# Side-chain chemistry at a nanobody interface with RelE

The site on the bacterial toxin RelE posed a problem of mixed chemistry. Its strands and loops set basic and acidic side chains beside hydrophobic ones, so a binder had to cover nonpolar surface without leaving buried charges unpaired.

Target sequence: MAWKVEYKQGVLKDVSGLDRQVQRRLKKFIEELSQQDDPRLKGKALRGAERLWRYRVDDYRIVCEILDQTITIYVIRIGHRKDIYL

Starting nanobody: QVQLQESGGGLVQAGGSLRLSCAASGSVSSIIAMGWYRQAPGKQREFVAISADRGNNYAGSVKGRFTISRDNAKNTVYLQMNSLEPEDTAVYYCNVLLVYGEYWGQGTQVTVSA

Here is the predicted structure of the unmutated complex.
């Protein structure tokens, strides 16, 4: 059963400012993630008792909350590695 | 850069309560979650609680006794600690998460006497 994907306010605007090839790869990854029985398996848990999950697409990182009760992947941030220093 | 200011620790008798605060300043727009860890002498730092956008998580040992809350306007996270036990004695550390890293507070001592 596919997981619902929701985006925190601003995430889609941030993505729209990226190169088109990058946008397509991020979209494809998130779509494929939503089709997993357990989307956690493709990612790495951040701290917090497995509340937050991080995924890699090239030099970009996607951070989500995985919400079992509503079968929802809630994307809270997409960021480039270099942006950690800004 | 993110700077963290913790407060609210102290000495309390078993059964008592304390409320910890951690205010974040600096580049706070990059923060994706805030939470608390603790470290007792001679032990590894352990997870206590985290506040994320759609919910909170707690360590099993503190569920029902501790409550995490967050004031996003002030970039401040709170930990209400009720029914404290001597085993809760530790240095409590504020932790903030970013996409590619994290920041830690200096820690605040909580001591629970029998």
């Amino acid at each position: 059963m596919a997981w619902k994907v929701e985006y925190k306010q601003g995430v889609l605007k941030d993505v729209s400012g990226l190169d088109r090839q990058v946008q397509r790869r991020l979209k494809k990854f998130i779509e494929e993630l939503s089709q997993q029985d357990d989307p956690r398996l493709k990612g790495k848990a951040l701290r917090g008792a497995e509340r937050l999950w991080r995924y890699r697409v090239d030099d970009y990182r996607i951070v989500c909350e995985i919400l079992d009760q509503t079968i929802t992947i809630y994307v809270i941030r997409i960021g480039h590695r270099k942006d950690i220093y800004l | 850069q993110v700077q963290l200011q913790e407060s609210g620790g102290g000495l309390v008798q078993a059964g008592g309560s304390l409320r910890l605060s951690c205010a974040a300043s600096g580049s706070v727009s990059s923060i994706i979650a805030m939470g608390w860890y603790r470290q007792a002498p001679g032990k590894q730092r352990e997870f206590v609680a985290i506040s994320a956008d759609r919910g909170n998580n707690y360590a099993g040992s503190v569920k029902g006794r501790f409550t995490i809350s967050r004031d996003n306007a002030k970039n401040t996270v709170y930990l209400q600690m009720n029914s404290l036990e001597p085993e809760d004695t530790a240095v409590y550390y504020c932790n903030v998460l970013l996409v590619y890293g994290e920041y830690w507070g200096q820690g605040t001592q909580v001591t629970v006497s029998a």

Nothing was tested at the bench; all structures and effects on binding were model predictions. Each mutant was built on and compared with the best design so far, the incumbent. Numbering is sequential rather than by an antibody scheme. Target residues are introduced by "RelE"; all others belong to the nanobody.

## CDR1, CDR3 and the RelE C-terminal region

The first mutant combined S to G at position 30 in CDR1 with L to Y at position 98 in CDR3. S30 had only grazed RelE R77, and L98 had no stable contact. This was a better predicted binder and became the incumbent. G30 took over a backbone hydrogen bond to RelE R77 from S29, Y98 rested against RelE Y85, and V99 formed a main-chain bond with RelE L86. Engaging the target's tail probably helped, although neither replacement was tested alone.

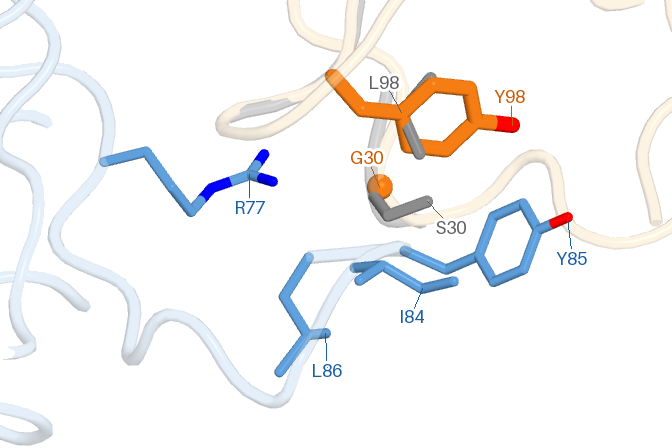
S to G at position 30 and L to Y at position 98 near RelE R77, Y85 and L86, with old side chains gray, new ones orange and target residues blue. Each close-up shows one of several predicted models, with close polar atoms joined by dashes; only those that persist from model to model count as bonds in the text.

Y to K at position 100 replaced a CDR3 ring that lay against RelE R61, H80 and R81 and hydrogen-bonded to the backbone of RelE D59 and R81. Predicted binding was essentially unchanged, and the incumbent stayed. Lysine kept only the bond to RelE R81, suggesting that the ring's packing was dispensable.

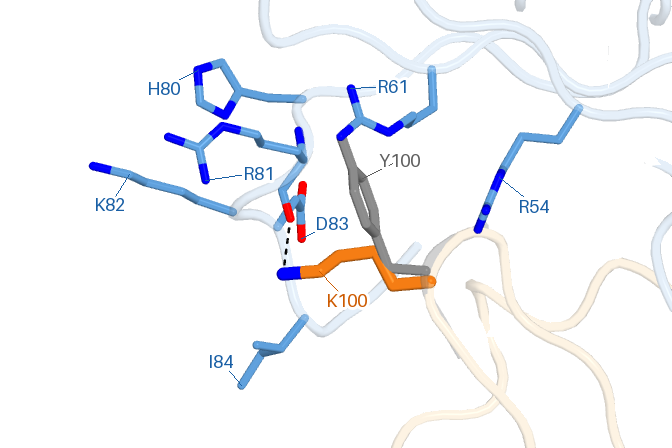
Y to K at position 100, with RelE R61, H80 and R81.

## The RelE strands and their flanking loops

G to M at position 30 was paired with D to H at position 53 in CDR2. G30 had bonded to RelE R77, while D53 had formed a salt bridge with RelE K8 and hydrogen bonds with RelE E65 and Y74. A large predicted loss followed. M30 made only glancing contacts, and H53 bonded to RelE E65 but lacked the salt bridge. Losing that charge pair was a plausible cause, confounded by the added bulk at position 30.

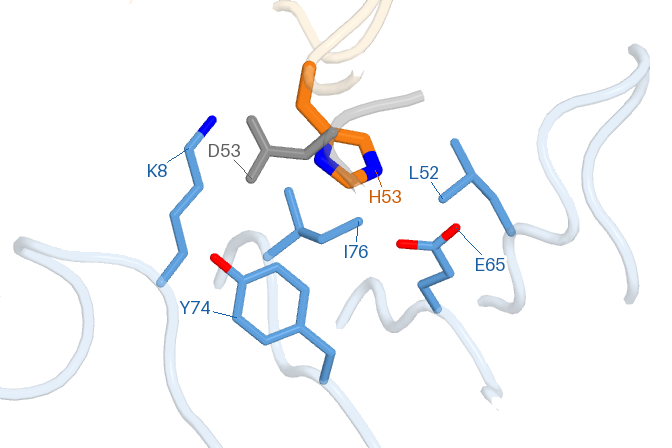
D to H at position 53, with RelE K8, E65 and Y74.

Four replacements came together: G to Y at position 30, A to G at position 52, N to G at position 56 and L to F at position 97. G30 and N56 had made backbone bonds to RelE R77 and R51, respectively; A52 had touched RelE L52 and E65, and L97 had touched RelE L46. The mutant was a poorer predicted binder. Both new rings found packing partners, but the glycines made little contact and the hold on RelE Y85 and L86 loosened. Several small deficits may have added up.

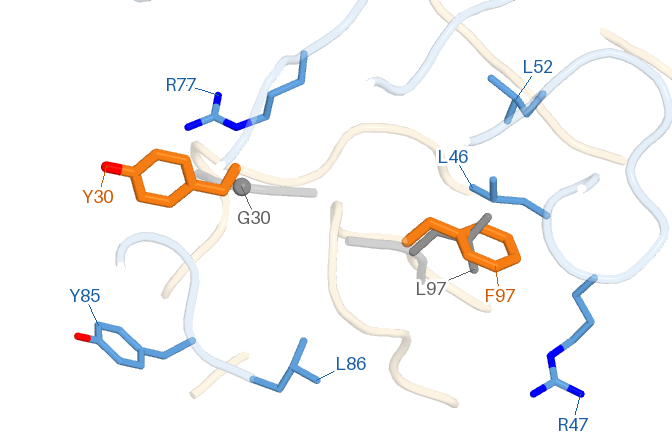
G to Y at position 30 and L to F at position 97, with RelE L46, R47 and R77.

I to V at position 32 shortened a CDR1 side chain seated on RelE V63, I76 and R77. There was no appreciable predicted change, and it was not adopted. Valine no longer reached RelE V63 but kept the other two contacts, which apparently sufficed.

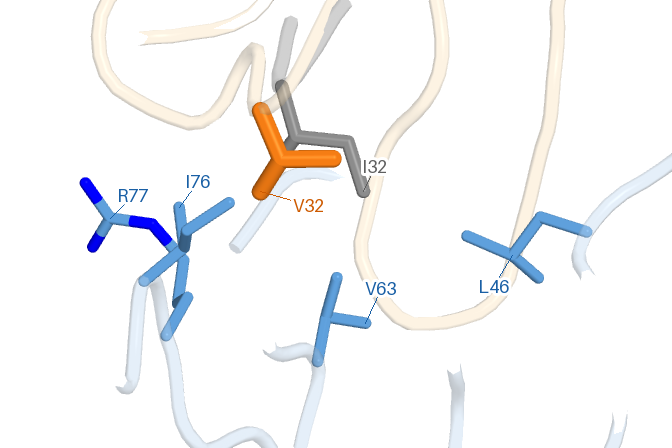
I to V at position 32, with RelE V63, I76 and R77.

Another mutant carried G to N at position 30, D to V at position 53, N to K at position 95 and V to F at position 99. G30 had bonded to RelE R77 and D53 had paired with RelE K8. N95 had no steady partner, whereas V99 had nestled among RelE R61, V63, R77 and L86. The predicted loss was large, and the complex could not be modelled reliably. Removal of the acid or crowding by phenylalanine could have contributed, but no cause was isolated.

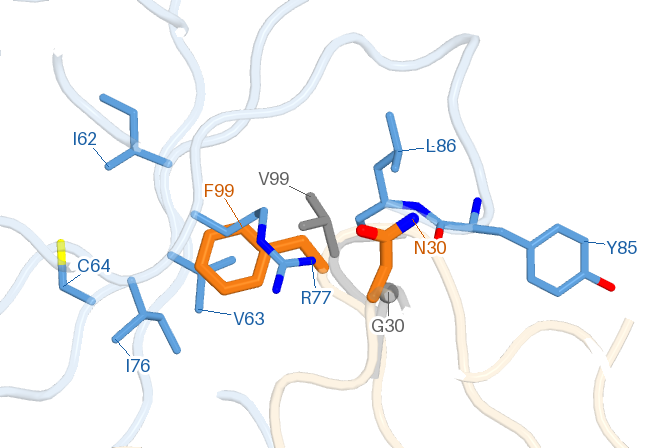
V to F at position 99 and G to N at position 30, laid onto the incumbent's pose near RelE V63, R77 and L86.

G to S at position 30 and D to E at position 53 accompanied N to Y at position 57 and E to D at position 102. The original residues had engaged RelE R77, K8, A49 and R51, and R47, in that order. Predicted binding held level, leaving the incumbent in place. Both exchanged acids kept their salt bridges, S30 touched RelE L86, and Y57 hydrogen-bonded to RelE E65. Charge seemed to matter more than side-chain length at positions 53 and 102.

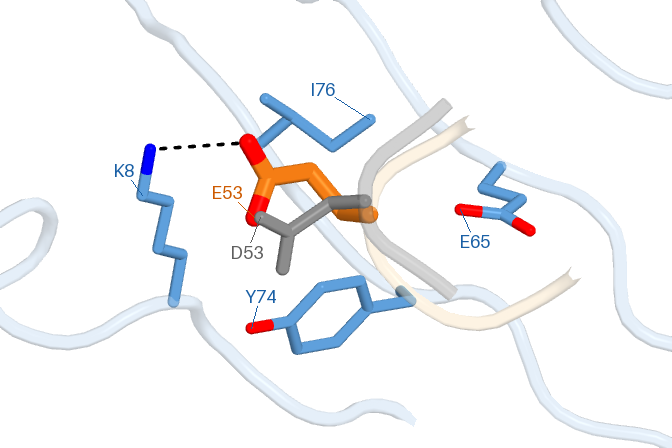
D to E at position 53, with RelE K8, E65, Y74 and I76.

I to V at position 32 returned alongside V to G at position 99, altering both residues that packed between RelE V63 and R77. The pair gave a predicted loss. V32 behaved as before, while G99 merely brushed RelE R77. Because V32 alone had been neutral, the loss of packing at position 99 was the likelier cause.

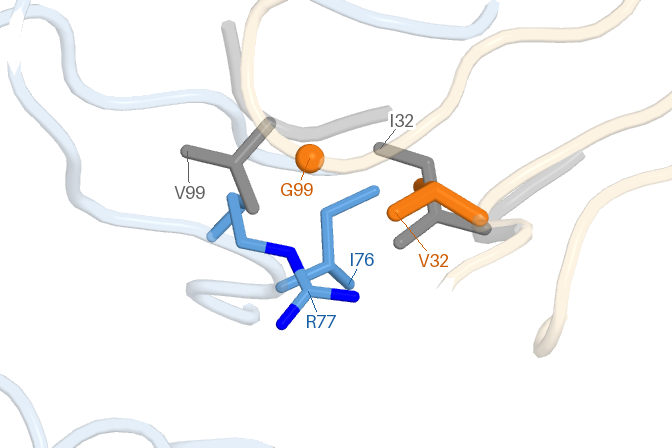
V to G at position 99 and I to V at position 32 near RelE I76 and R77, with the old binder laid onto the new pose.

I to F at position 50 was combined with R to Y at position 54, both in CDR2. I50 had scarcely reached RelE L52, but R54 had formed a salt bridge with RelE E6 and lain along RelE E65, L67 and Y74. The result was a much poorer predicted binder. F50 met RelE R47 and Y54 lay against RelE R51, L52 and E65, while neighboring D53 lost its hydrogen bonds. The arginine had probably helped hold this loop in place, though F50 may have shared the blame.

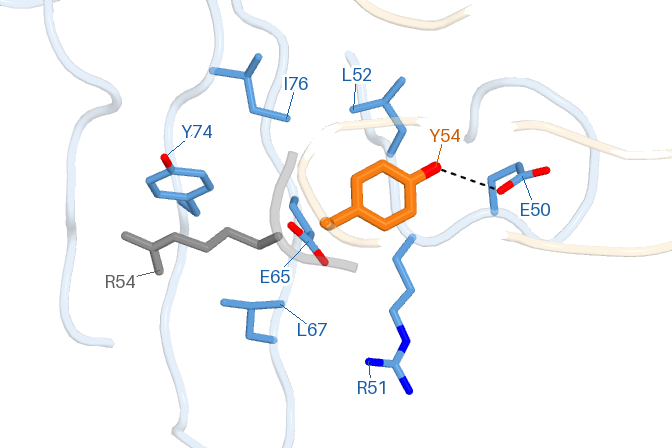
R to Y at position 54, with RelE R51, L52, E65, L67 and Y74.

## The surfaces facing RelE L46 to R51 and Y85

N to R at position 95 introduced a positive charge at a CDR3 site with no lasting target contact. This mutant was a poorer predicted binder. R95 bonded to the backbone of RelE R47 but sat near its positive side chain, and framework residues Y37 and W104 lost their packing on it. Repulsion probably outweighed the added bond.

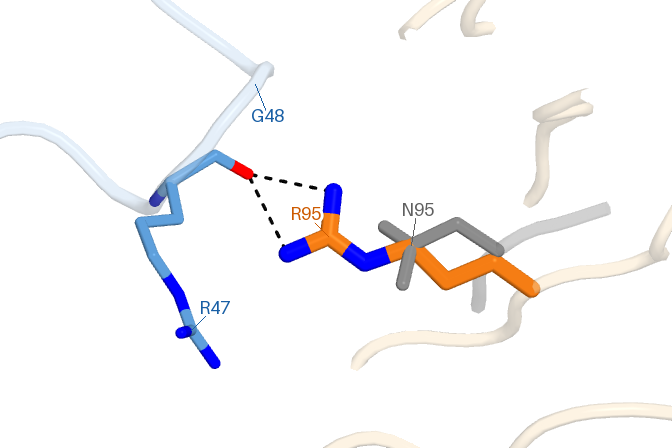
N to R at position 95, with RelE R47 and G48.

G to E at position 55 was made with Y to E at position 98. G55 had skirted RelE R51 and E65, and Y98 had rested on RelE Y85. The predicted loss was large, with no dependable binding geometry. An acid near RelE E65 or removal of the aromatic contact might have been responsible.

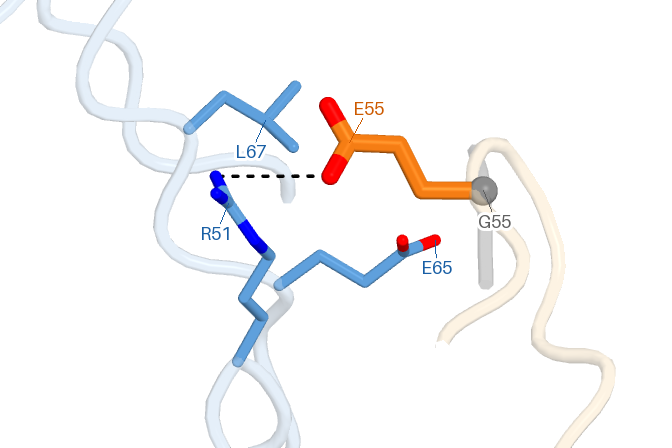
G to E at position 55, with RelE R51, E65 and L67.

R to P at position 54 and G to S at position 55 joined L to W at position 97 and Y to W at position 98. R54 had paired with RelE E6, G55 had made little contact, and L97 and Y98 had touched RelE L46 and Y85, respectively. This was a far poorer predicted binder, for which no credible pose emerged. Proline could not supply the salt bridge and the tryptophans may have been too bulky, but these effects were inseparable.

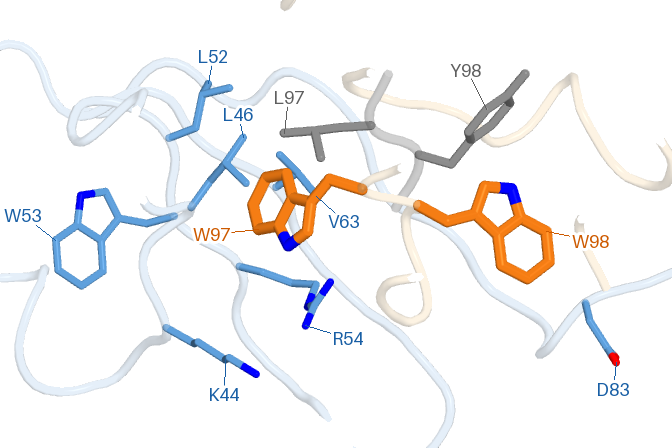
L to W at position 97 and Y to W at position 98, with RelE L46, L52, R54 and V63.

E to D at position 102, now alone, shortened the acid paired with RelE R47. The replacement was neutral for predicted binding and was not kept. Aspartate preserved the salt bridge, so either length appeared adequate.

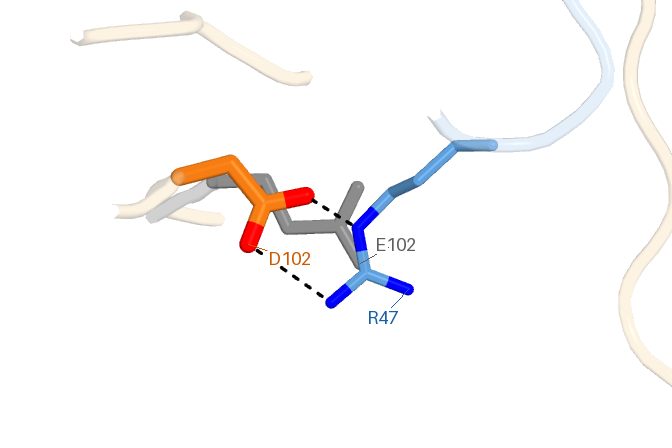
E to D at position 102, with RelE R47.

N to D at position 95 was coupled with Y to V at position 103. N95 had lacked a partner, while Y103 had packed against and hydrogen-bonded to RelE Y85. Neither a predicted gain nor a loss resulted, and the incumbent remained. Neither new residue held a contact, suggesting that Y103 was expendable.

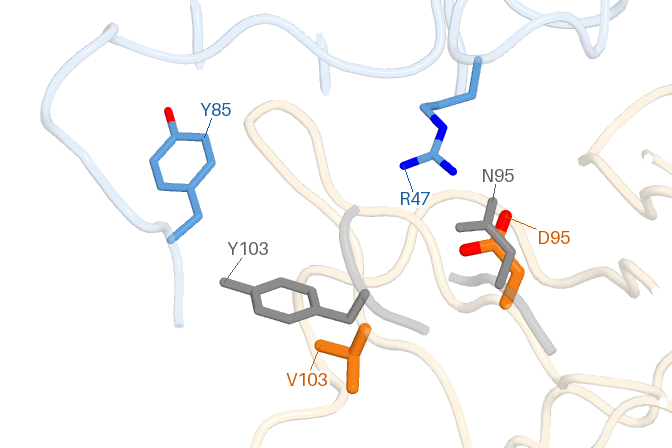
Y to V at position 103 and N to D at position 95, with RelE R47 and Y85.

N to E at position 57 altered a CDR2 residue that had hydrogen-bonded to RelE R51 and the backbone of RelE A49. It produced a predicted gain and became the incumbent. E57 lay along RelE A49 to R51 and bonded to the backbone of RelE E50 and R51. A carboxylate suits backbone NH groups, which probably offset the nearby charge of RelE E50 and the loss of the E102 salt bridge.

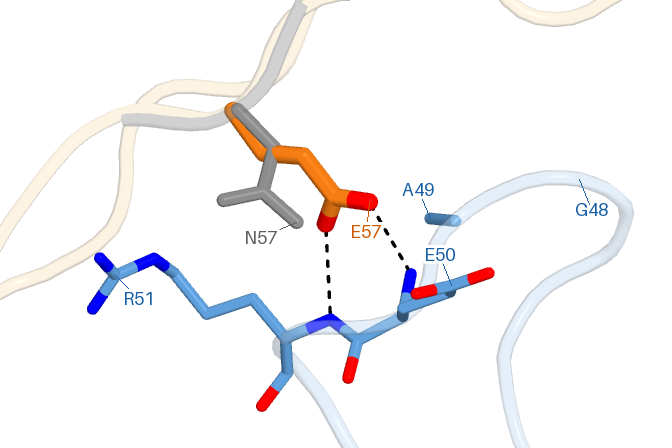
N to E at position 57, with RelE A49, E50 and R51.

A to M at position 52 came with L to I at position 97, G to D at position 101 and E to D at position 102. A52 had touched RelE L52 and E65, and L97 had touched RelE L46; G101 and E102 now made only marginal contacts. This better predicted binder became the incumbent. M52 additionally reached RelE R51 and D102 restored the salt bridge to RelE R47, while I97 and D101 changed little. Fuller packing and the recovered charge pair were plausible contributors, neither isolated.

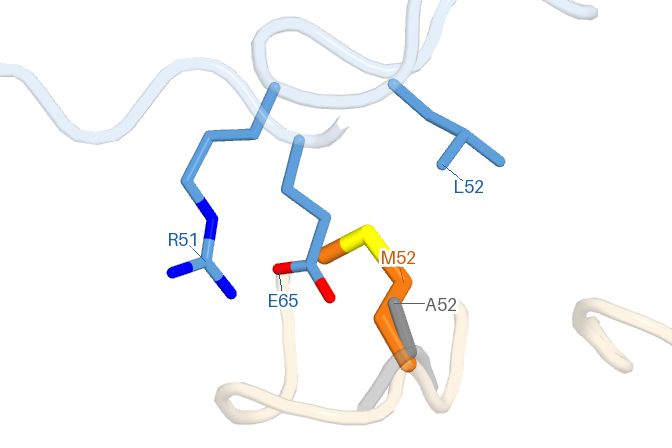
A to M at position 52, with RelE R51, L52 and E65.

E to S at position 57 was combined with Y to L at position 98, D to G at position 101 and D to E at position 102. E57 had bound the backbone of RelE E50 and R51, Y98 had packed on RelE Y85 and L86, D101 had grazed RelE R54, and D102 had paired with RelE R47. A large predicted loss resulted. E102 kept the salt bridge and G101 remained peripheral, but S57 and L98 had no stable contacts, making them the likelier causes.

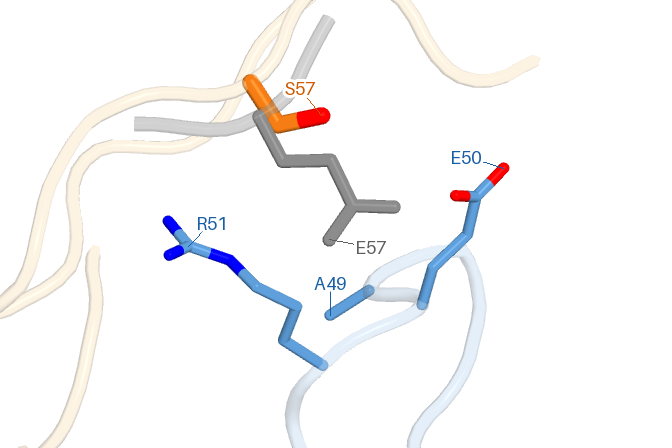
E to S at position 57, with RelE A49, E50 and R51.

## What the predictions favored

The best design added G30, M52, E57, I97, Y98, D101 and D102 to the starting nanobody. It was a far better predicted binder, with a confidently modelled interface.

Final nanobody: QVQLQESGGGLVQAGGSLRLSCAASGSVSGIIAMGWYRQAPGKQREFVAISMDRGNEYAGSVKGRFTISRDNAKNTVYLQMNSLEPEDTAVYYCNVIYVYDDYWGQGTQVTVSA

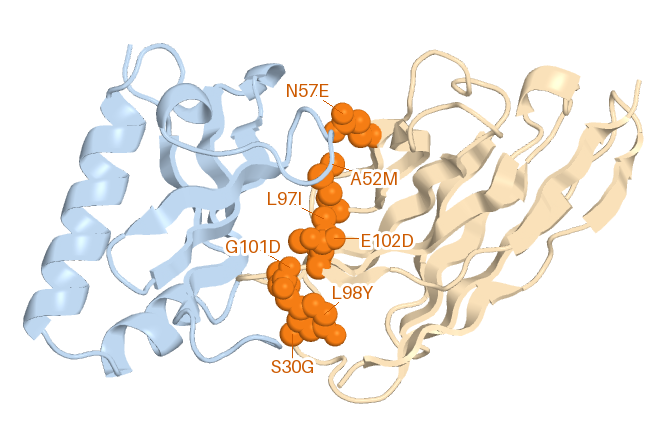
The final complex, with RelE pale blue, the nanobody pale orange and side chains differing from the start as orange spheres.

In CDR2, the predictions favored an acid at position 53 for RelE K8, arginine at 54 for RelE E6, and glutamate at 57 for the backbone of RelE E50 and R51. Methionine at 52 fitted beside them. In CDR3, they favored tyrosine at 98 against RelE Y85, compact valine at 99, and an acid at 102 facing RelE R47. Position 32 accepted isoleucine or valine, and positions 100 and 103 tolerated losing their rings.

The clearest thing to avoid was a positive charge at position 95, beside RelE R47. Removing the charges at 53 or 54, replacing G55, Y98 or V99, and placing bulky residues at 30 or 97 also accompanied predicted losses, though only in combination with other replacements.